# A helical minibinder against a single-stranded DNA-binding protein

The binder covers a stretch of strands and an adjoining loop on the single-stranded DNA-binding protein of Candidatus Cloacimonadota. This surface mixes nonpolar side chains with charged ones. Every structure and outcome here is computed, with nothing measured in a laboratory.

Target sequence: MADLKVPRLNRCIFSGRIGNEIELKYTPKGTPVVRLVVAVDRRYKDETEQWQTVTSWIDCVAWNKWAEFAANQVHKGSAVIIEGRIETRNWTDQNNQNRKAVEVIVDVMHTLEWRPRDEGSAPVNEEVPLPSEELAPQHTTSATTDDVPF

Starting binder, 92 residues: GPQEEYEEAVGFMIIAFLQLKKIFGDETETFKEFLKELARILYDLEDEFDKLLDKDDEKARELIRRKRREFVRKYRKARRELRRELEEERRQ

Here is the predicted structure of the unmutated complex.
């Protein structure tokens, strides 16, 4: 029993549109962080055989170089691909109530915009700089133990 | 159903793209051009899938399959070029 280990895997991949205004913030230790809310749509057929749309609003957190990338290259309305891991955050609020949030920690982000949109939120997709994979993995050790400003 | 088929196709395309990035990196013009091709395919699919789904499920499925085939052709071309470029770089 003690010699057996379960494989450790926590990975998610999804695409969607950024639903919030992007703000670059810093933890008390000076680590850059950005909150993203990604709207992910799914179609389904209801009981009356009509196609409907449901939207999932996925809370994401980008740290360090991904936070800077998001602040500089991503806007509300941007189409993105996200790869990351799912984490939970637990705390007790001012009213002594237990709270739980589910968040995706971003390891890879790409924009999908190759044509400008008339809505005034067109991303700059032609020259999107992609952070190196070597920088993205370092987020997990420093970001998970620091206070999040949101 | 057609929504699941859509999700499977988009997942396939995105996972293949991410694997290409892991193998070859993301700094070359070849990779950047492939990202533009992926975005175009996904946008074309997004523009047409919902319209067809409301009218004709089978046409929506046919659209998905056509776009997946288009992706595979572009992916294979990009992979060959990236492999050649990487081999040339390493000979120096």
């Amino acid at each position: 029993m003690a010699d057996l280990k379960v494989p450790r895997l926590n990975r998610c991949i999804f695409s969607g549109r950024i639903g919030n205004e992007i703000e670059l913030k810093y933890t008390p230790k000076g680590t850059p962080v950005v909150r993203l809310v990604v709207a992910v749509d799914r179609r389904y057929k209801d009981e009356t055989e009509q196609w409907q749309t449901v939207t999932s609003w996925i809370d994401c957190v980008a740290w360090n170089k991904w936070a800077e990338f998001a602040a500089n290259q991503v806007h509300k309305g941007s189409a993105v691909i996200i790869e990351g891991r799912i984490e939970t955050r637990n705390w007790t609020d001012q009213n002594n109530q237990n709270r739980k949030a589910v968040e995706v920690i971003v390891d890879v982000m790409h924009t999908l915009e190759w044509r400008p949109r008339d809505e005034g939120s067109a991303p700059v997709n032609e020259e999107v700089p992609l952070p190196s994979e070597e920088l993205a993995p370092q987020h997990t050790t420093s970001a998970t133990t620091d206070d999040v400003p949101f | 159903g057609p929504q699941e088929e859509y999700e499977e196709a988009v997942g396939f395309m995105i996972i293949a793209f991410l694997q290409l990035k892991k193998i070859f990196g993301d700094e070359t013009e070849t990779f950047k051009e492939f990202l533009k091709e992926l975005a175009r395919i996904l946008y074309d699919l997004e523009d047409e899938f919902d319209k067809l789904l409301d009218k004709d499920d089978e046409k929506a499925r046919e659209l998905i399959r056509r776009k997946r085939r288009e992706f595979v052709r572009k992916y294979r071309k990009a992979r060959r070029e990236l492999r050649r470029e990487l081999e040339e770089e390493r000979r120096q």

Each round makes one or two replacements in the incumbent, the best design so far, and compares the result with it.

## The target's strands and adjoining loop

Do Arg40Glu and Tyr43Phe together push predicted affinity up or down? Neither, it seems, so the incumbent stays. In binder helix 2, position 40 loses its contact with target Trp114. Phe43 keeps target Leu112 and gains Arg115, but gives up Trp114 and the tyrosine's hydrogen bond to Arg17. The pose shifts, and the separate effects are unclear.

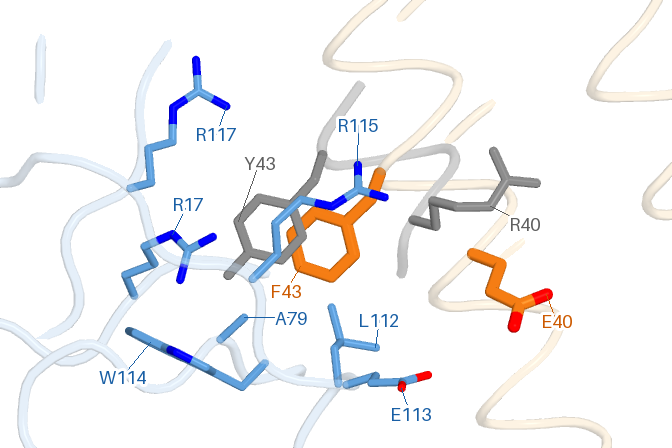
Tyr43Phe and Arg40Glu, with old side chains gray, new ones orange, and target residues including Arg17, Leu112 and Trp114 blue. In every panel, a dashed line is a polar contact in that particular model; the text follows the consensus of the predictions, so the two can differ.

How does the Leu18Val and Leu42Arg variant fare against the incumbent? It fares far worse in prediction. Binder Leu18 rests on target Ile13 and binder Leu42 on target Leu112, whereas the variant cannot be placed reliably. Shortening one nonpolar side chain or putting a charge in place of the other could be responsible.

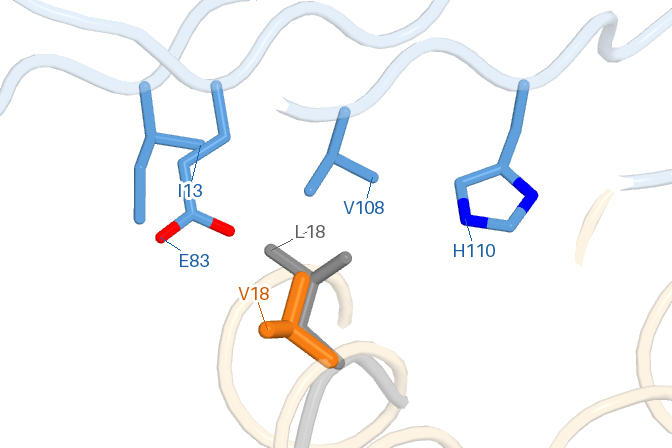
Leu18Val, laid onto the earlier pose, with target Ile13, Val108 and His110.

Does Leu53Ile give the target a stronger predicted partner? No, an equivalent one, and leucine stays. Both isomers lie against target Arg43 and Trp51 and make a backbone hydrogen bond to Trp51, so this helix 2 site seems to accept either branching pattern.

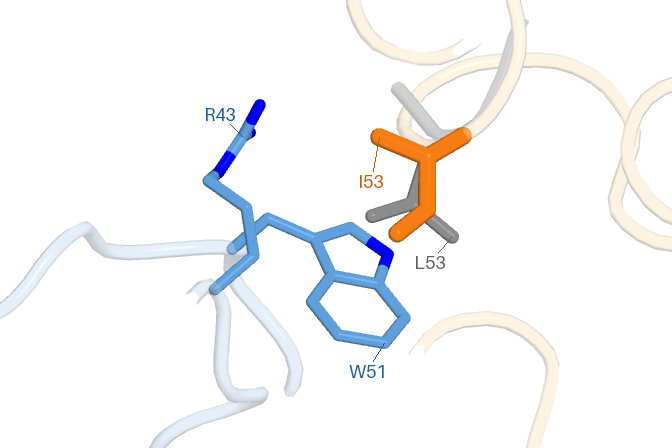
Leu53Ile with target Arg43 and Trp51.

Are Ile14Leu and Lys21Leu good or bad news for binding? Bad news: predicted binding suffers. In binder helix 1, Ile14 meets target Ile81 and Lys21 meets target His110. The variant has no dependable pose, and the altered shape at 14 cannot be separated from the lost charge at 21.

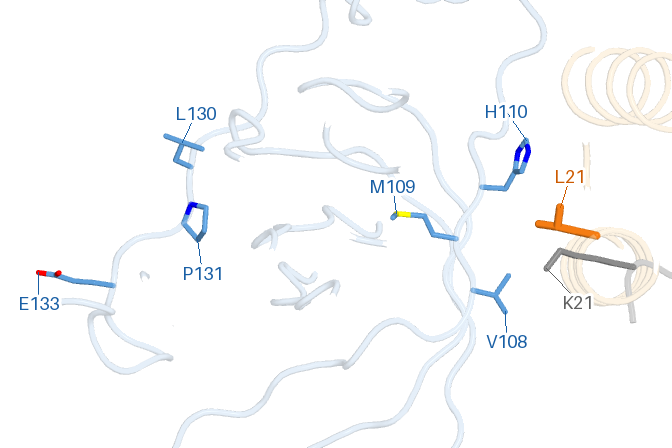
Lys21Leu with target Val108, Met109 and His110.

Does predicted binding rise after Ile14Tyr and Lys36Glu? No, it falls steeply, and the binder's placement becomes uncertain. Tyrosine may be too bulky where binder Ile14 fits against target Ile81. Binder Lys36 only grazes target Trp114, but its charge reversal could also contribute.

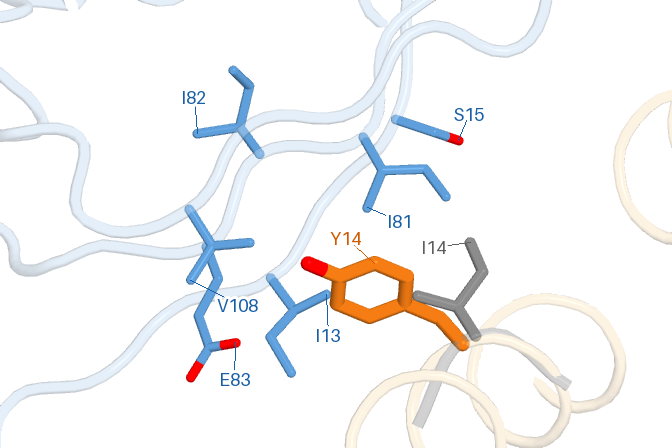
Ile14Tyr, laid onto the earlier pose, with target Ile13, Ser15 and Ile81.

Which way does Arg40Glu alone move predicted affinity? Down. Binder Arg40 lies on target Trp114, and with glutamate no convincing pose emerges. An aromatic face generally suits a positive side chain better than a negative one. The even result of the first round now suggests that Tyr43Phe offsets this cost.

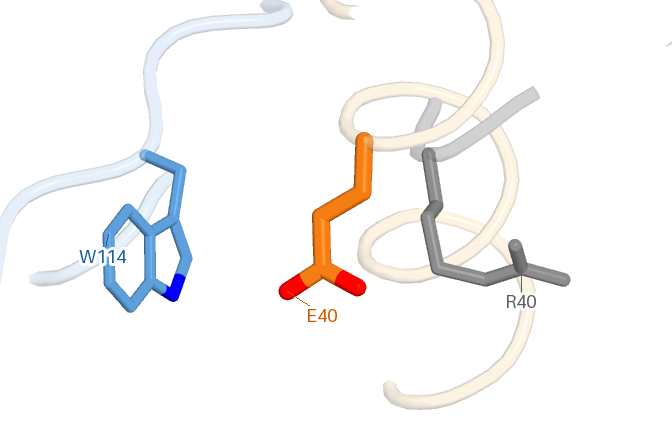
Arg40Glu with target Trp114.

## Around target Glu83 and Arg43

How does Lys22His compare with the incumbent? It is predicted to fare worse. Lys22, in binder helix 1, only brushes target Glu83, yet the histidine variant has no reliable placement. The shorter, mostly neutral histidine may forfeit an attraction between opposite charges.

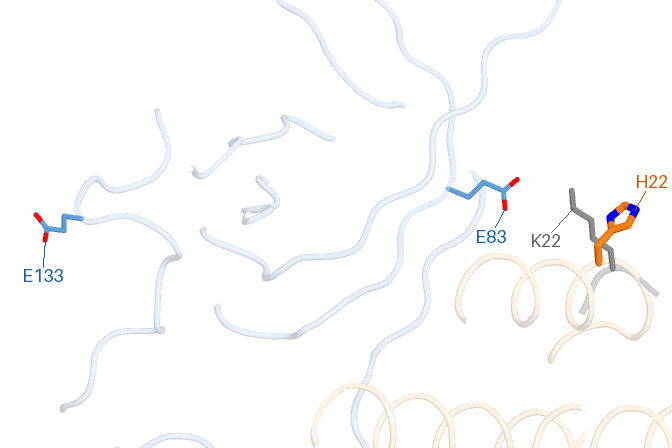
Lys22His with target Glu83 and Glu133.

Would Gln3Tyr make a stronger partner? No, a comparable one in prediction, so it is not kept. Like glutamine, binder Tyr3 contacts target Arg42 and Arg43, and it adds Trp51 and a hydrogen bond to the Arg43 backbone. However, the pose shifts and binder Glu4 and Asp54 lose their salt bridges, perhaps cancelling the gain.

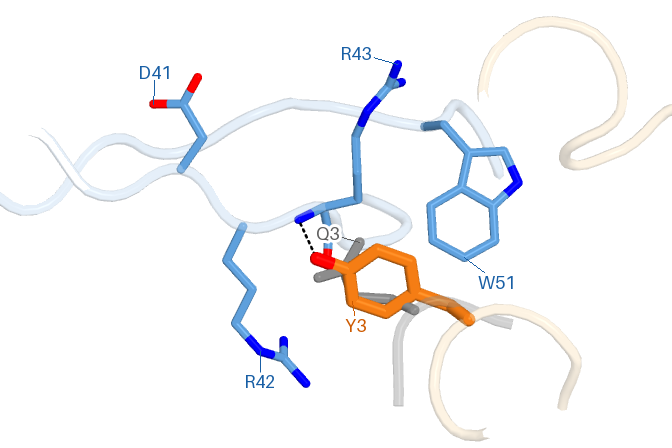
Gln3Tyr with target Arg42, Arg43 and Trp51.

What news does Lys22Gln bring for binding? Bad news: predicted binding drops sharply. The light contact with target Glu83 gives way to an unresolved pose. Glutamine is polar but uncharged, so both replacements at 22 point to a role for the positive charge, although so faint a contact hardly explains the size of the loss.

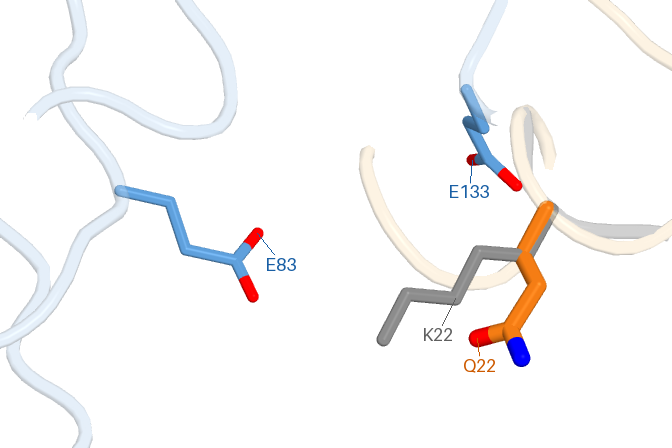
Lys22Gln, laid onto the earlier pose, with target Glu83 and Glu133.

## Binder helices 2 and 3

Does modelled binding rise with Lys36His and Ala39Ile? No, it falls. Binder Ala39 sits against target Leu112, while binder Lys36 skims target Trp114. Isoleucine may crowd a space suited to alanine, but with paired replacements and no trustworthy pose, the cause stays open.

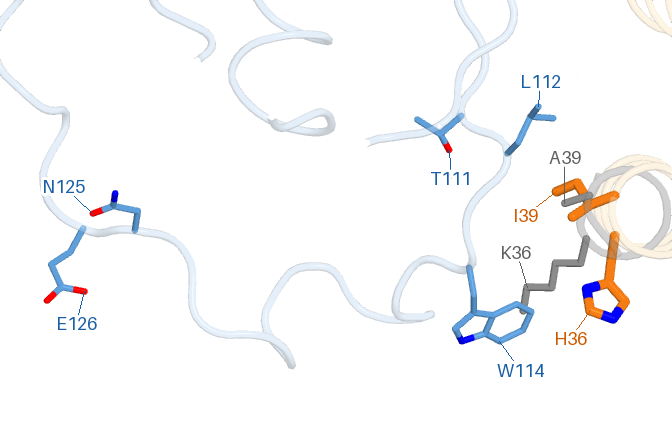
Lys36His and Ala39Ile with target Thr111, Leu112 and Trp114.

Do Leu35Lys and Asp57Glu send predicted affinity up or down? Up, and this variant becomes the incumbent. In helix 3, Asp57 scarcely reaches target Lys45 and Trp51. Glu57, one carbon longer, forms a salt bridge with Lys45 and both packs against and hydrogen-bonds to Trp51. Position 35 touches target His110 and Thr111 lightly before and after, and the shifted pose parts binder Leu42 from target Leu112. The contacts point to Glu57, but neither replacement is tested alone.

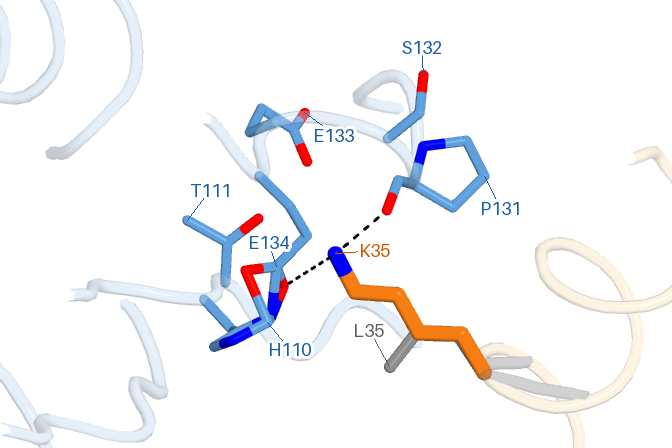
Leu35Lys, with the old binder laid onto the new pose, near target His110 and Thr111.

How does Arg90Lys fare against this incumbent? About equally in prediction, so arginine stays. Neither side chain holds a contact with the target from the far end of helix 3, and the charge is unchanged.

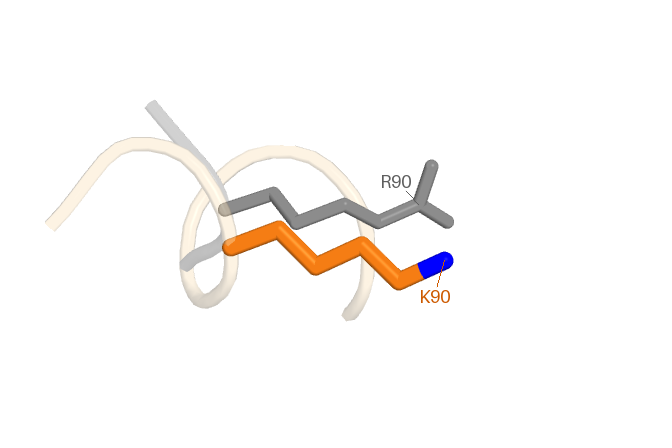
Arg90Lys, with the old binder laid onto the new pose and no target residue close enough to draw.

Does Tyr43Phe alone offer the target a stronger partner? Yes, a stronger predicted partner, and it is carried forward. In the incumbent, binder Tyr43 contacts only target Trp114 and no longer hydrogen-bonds to Arg17. With a shift in pose, Phe43 nestles among target Ala79, Leu112 and Trp114. Shedding the hydroxyl plausibly suits this nonpolar patch.

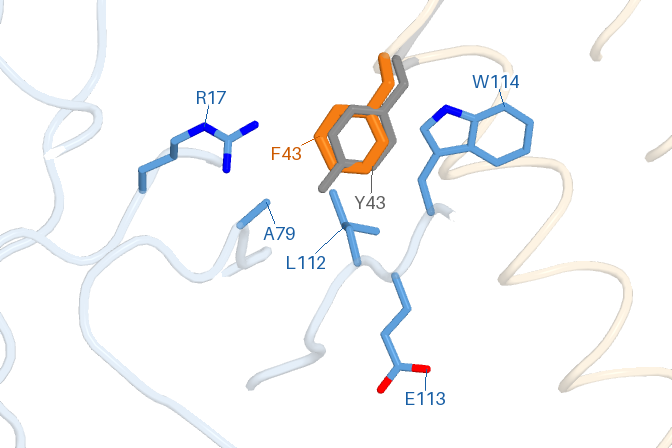
Tyr43Phe with target Arg17, Ala79, Leu112 and Trp114.

## Binder helices 1 and 2

Is Gln3Glu good or bad news for predicted binding? It is neutral news, and glutamine stays. Both side chains lie against target Arg42 and Arg43, with a hydrogen bond to the Arg43 backbone. Despite these positive neighbors, the added negative charge yields no new salt bridge.

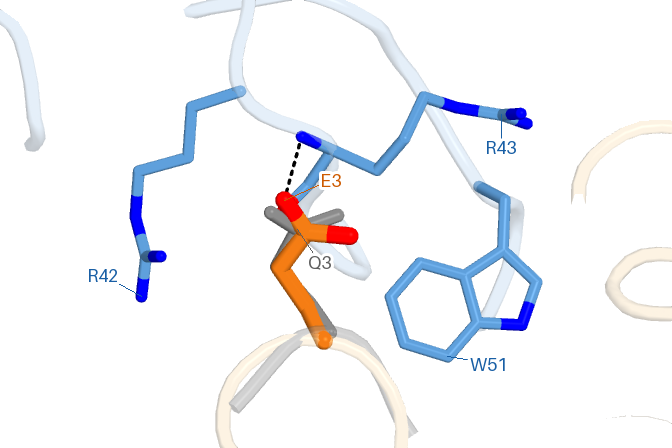
Gln3Glu with target Arg42, Arg43 and Trp51.

Does computed binding rise after Lys21Tyr? Yes, it rises greatly, making this the incumbent. Binder Lys21 leans on target His110, whereas Tyr21 spans both His110 and Val108. A broad ring probably covers this strand surface better than a flexible, charged chain. The earlier leucine came paired with Ile14Leu, so whether a ring is essential remains unknown.

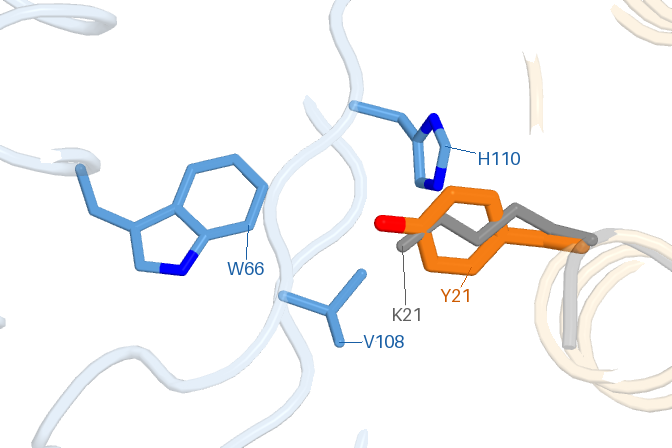
Lys21Tyr with target Trp66, Val108 and His110.

Does Pro2Trp move expected affinity up or down? Down, so proline stays. Either residue contacts target Trp51, but with tryptophan, binder Gln3 loses target Arg42 and Arg43, and binder Glu4 loses its salt bridge to Arg42. The large ring may displace the start of helix 1.

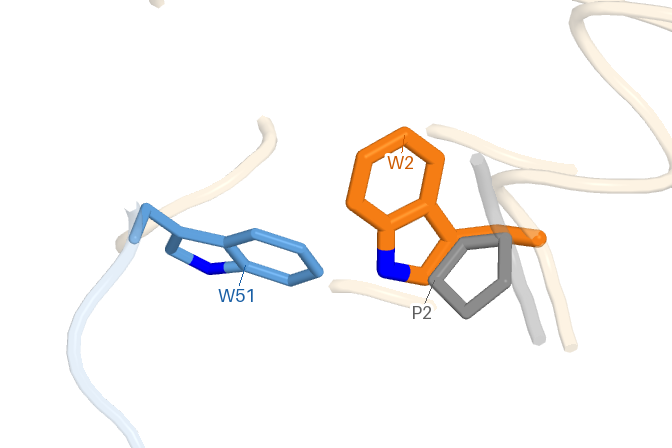
Pro2Trp with target Trp51.

How does Asp47Gly measure up to the incumbent? About equally in prediction, and it is not adopted. This helix 2 position has no lasting target contact in either form. Glycine often destabilizes helices, but no cost shows here.

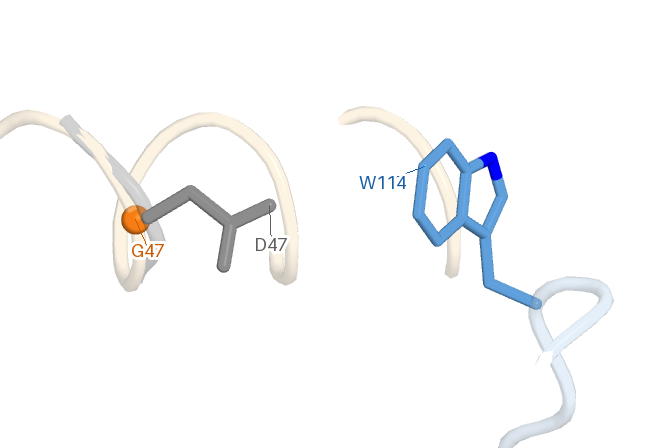
Asp47Gly with target Trp114.

Does Phe43Leu produce a stronger predicted partner? No, an equivalent one, so phenylalanine stays. Binder Leu43 contacts target Glu113 in place of Ala79, Leu112 and Trp114. The contacts do not explain the tie, which cautions against treating the ring's packing as essential.

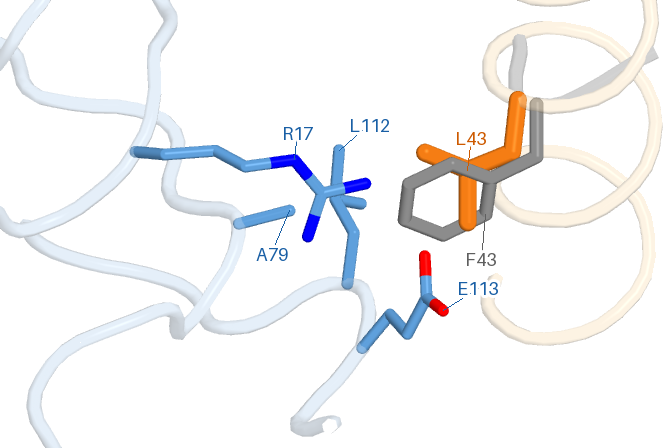
Phe43Leu, with the old binder laid onto the new pose, near target Ala79, Leu112 and Glu113.

## The whole interface

The best design carries Lys21Tyr, Leu35Lys, Tyr43Phe and Asp57Glu. It ranks far above the start, and its interface is predicted with confidence.

Final binder: GPQEEYEEAVGFMIIAFLQLYKIFGDETETFKEFKKELARILFDLEDEFDKLLDKDEEKARELIRRKRREFVRKYRKARRELRRELEEERRQ

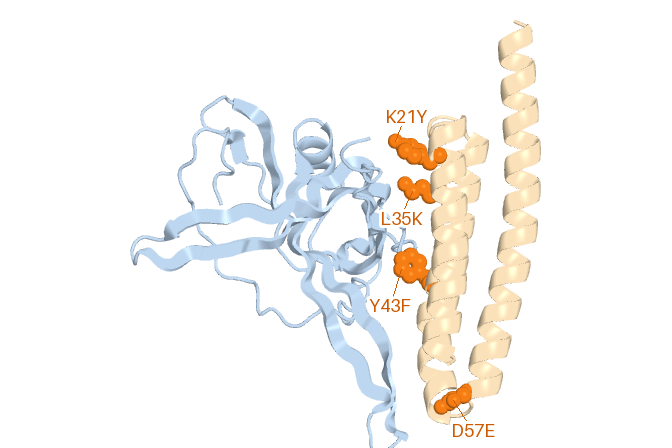
The final complex, with the target pale blue, the binder pale orange, and side chains that differ from the start as orange spheres.

On the strands, the predictions favor tyrosine at binder position 21, over target Val108 and His110. They support retaining the nonpolar Ile14 and Leu18 against target Ile81 and Ile13, though these are only varied in pairs of replacements. They also favor a positive Lys22, which forms a salt bridge with target Glu83 in the final model.

Along the target loop, they favor a nonpolar phenylalanine or leucine at binder position 43, and arginine over glutamate at 40. Binder Glu4, Glu7, Asp50 and Asp54 pair with target Arg42 and Arg43, while leucine or isoleucine at 53 covers target Trp51. Binder Glu57, which reaches target Lys45, is favored together with Lys35, which finally hydrogen-bonds to target His110 and the Thr111 backbone.

The predictions argue against removing the charge at binder position 22, reversing it at 40, or placing tryptophan at 2. Less certainly, because the evidence comes from paired replacements, they discourage extra bulk at 14 or 39, a shorter side chain at 18, and a charge at 42.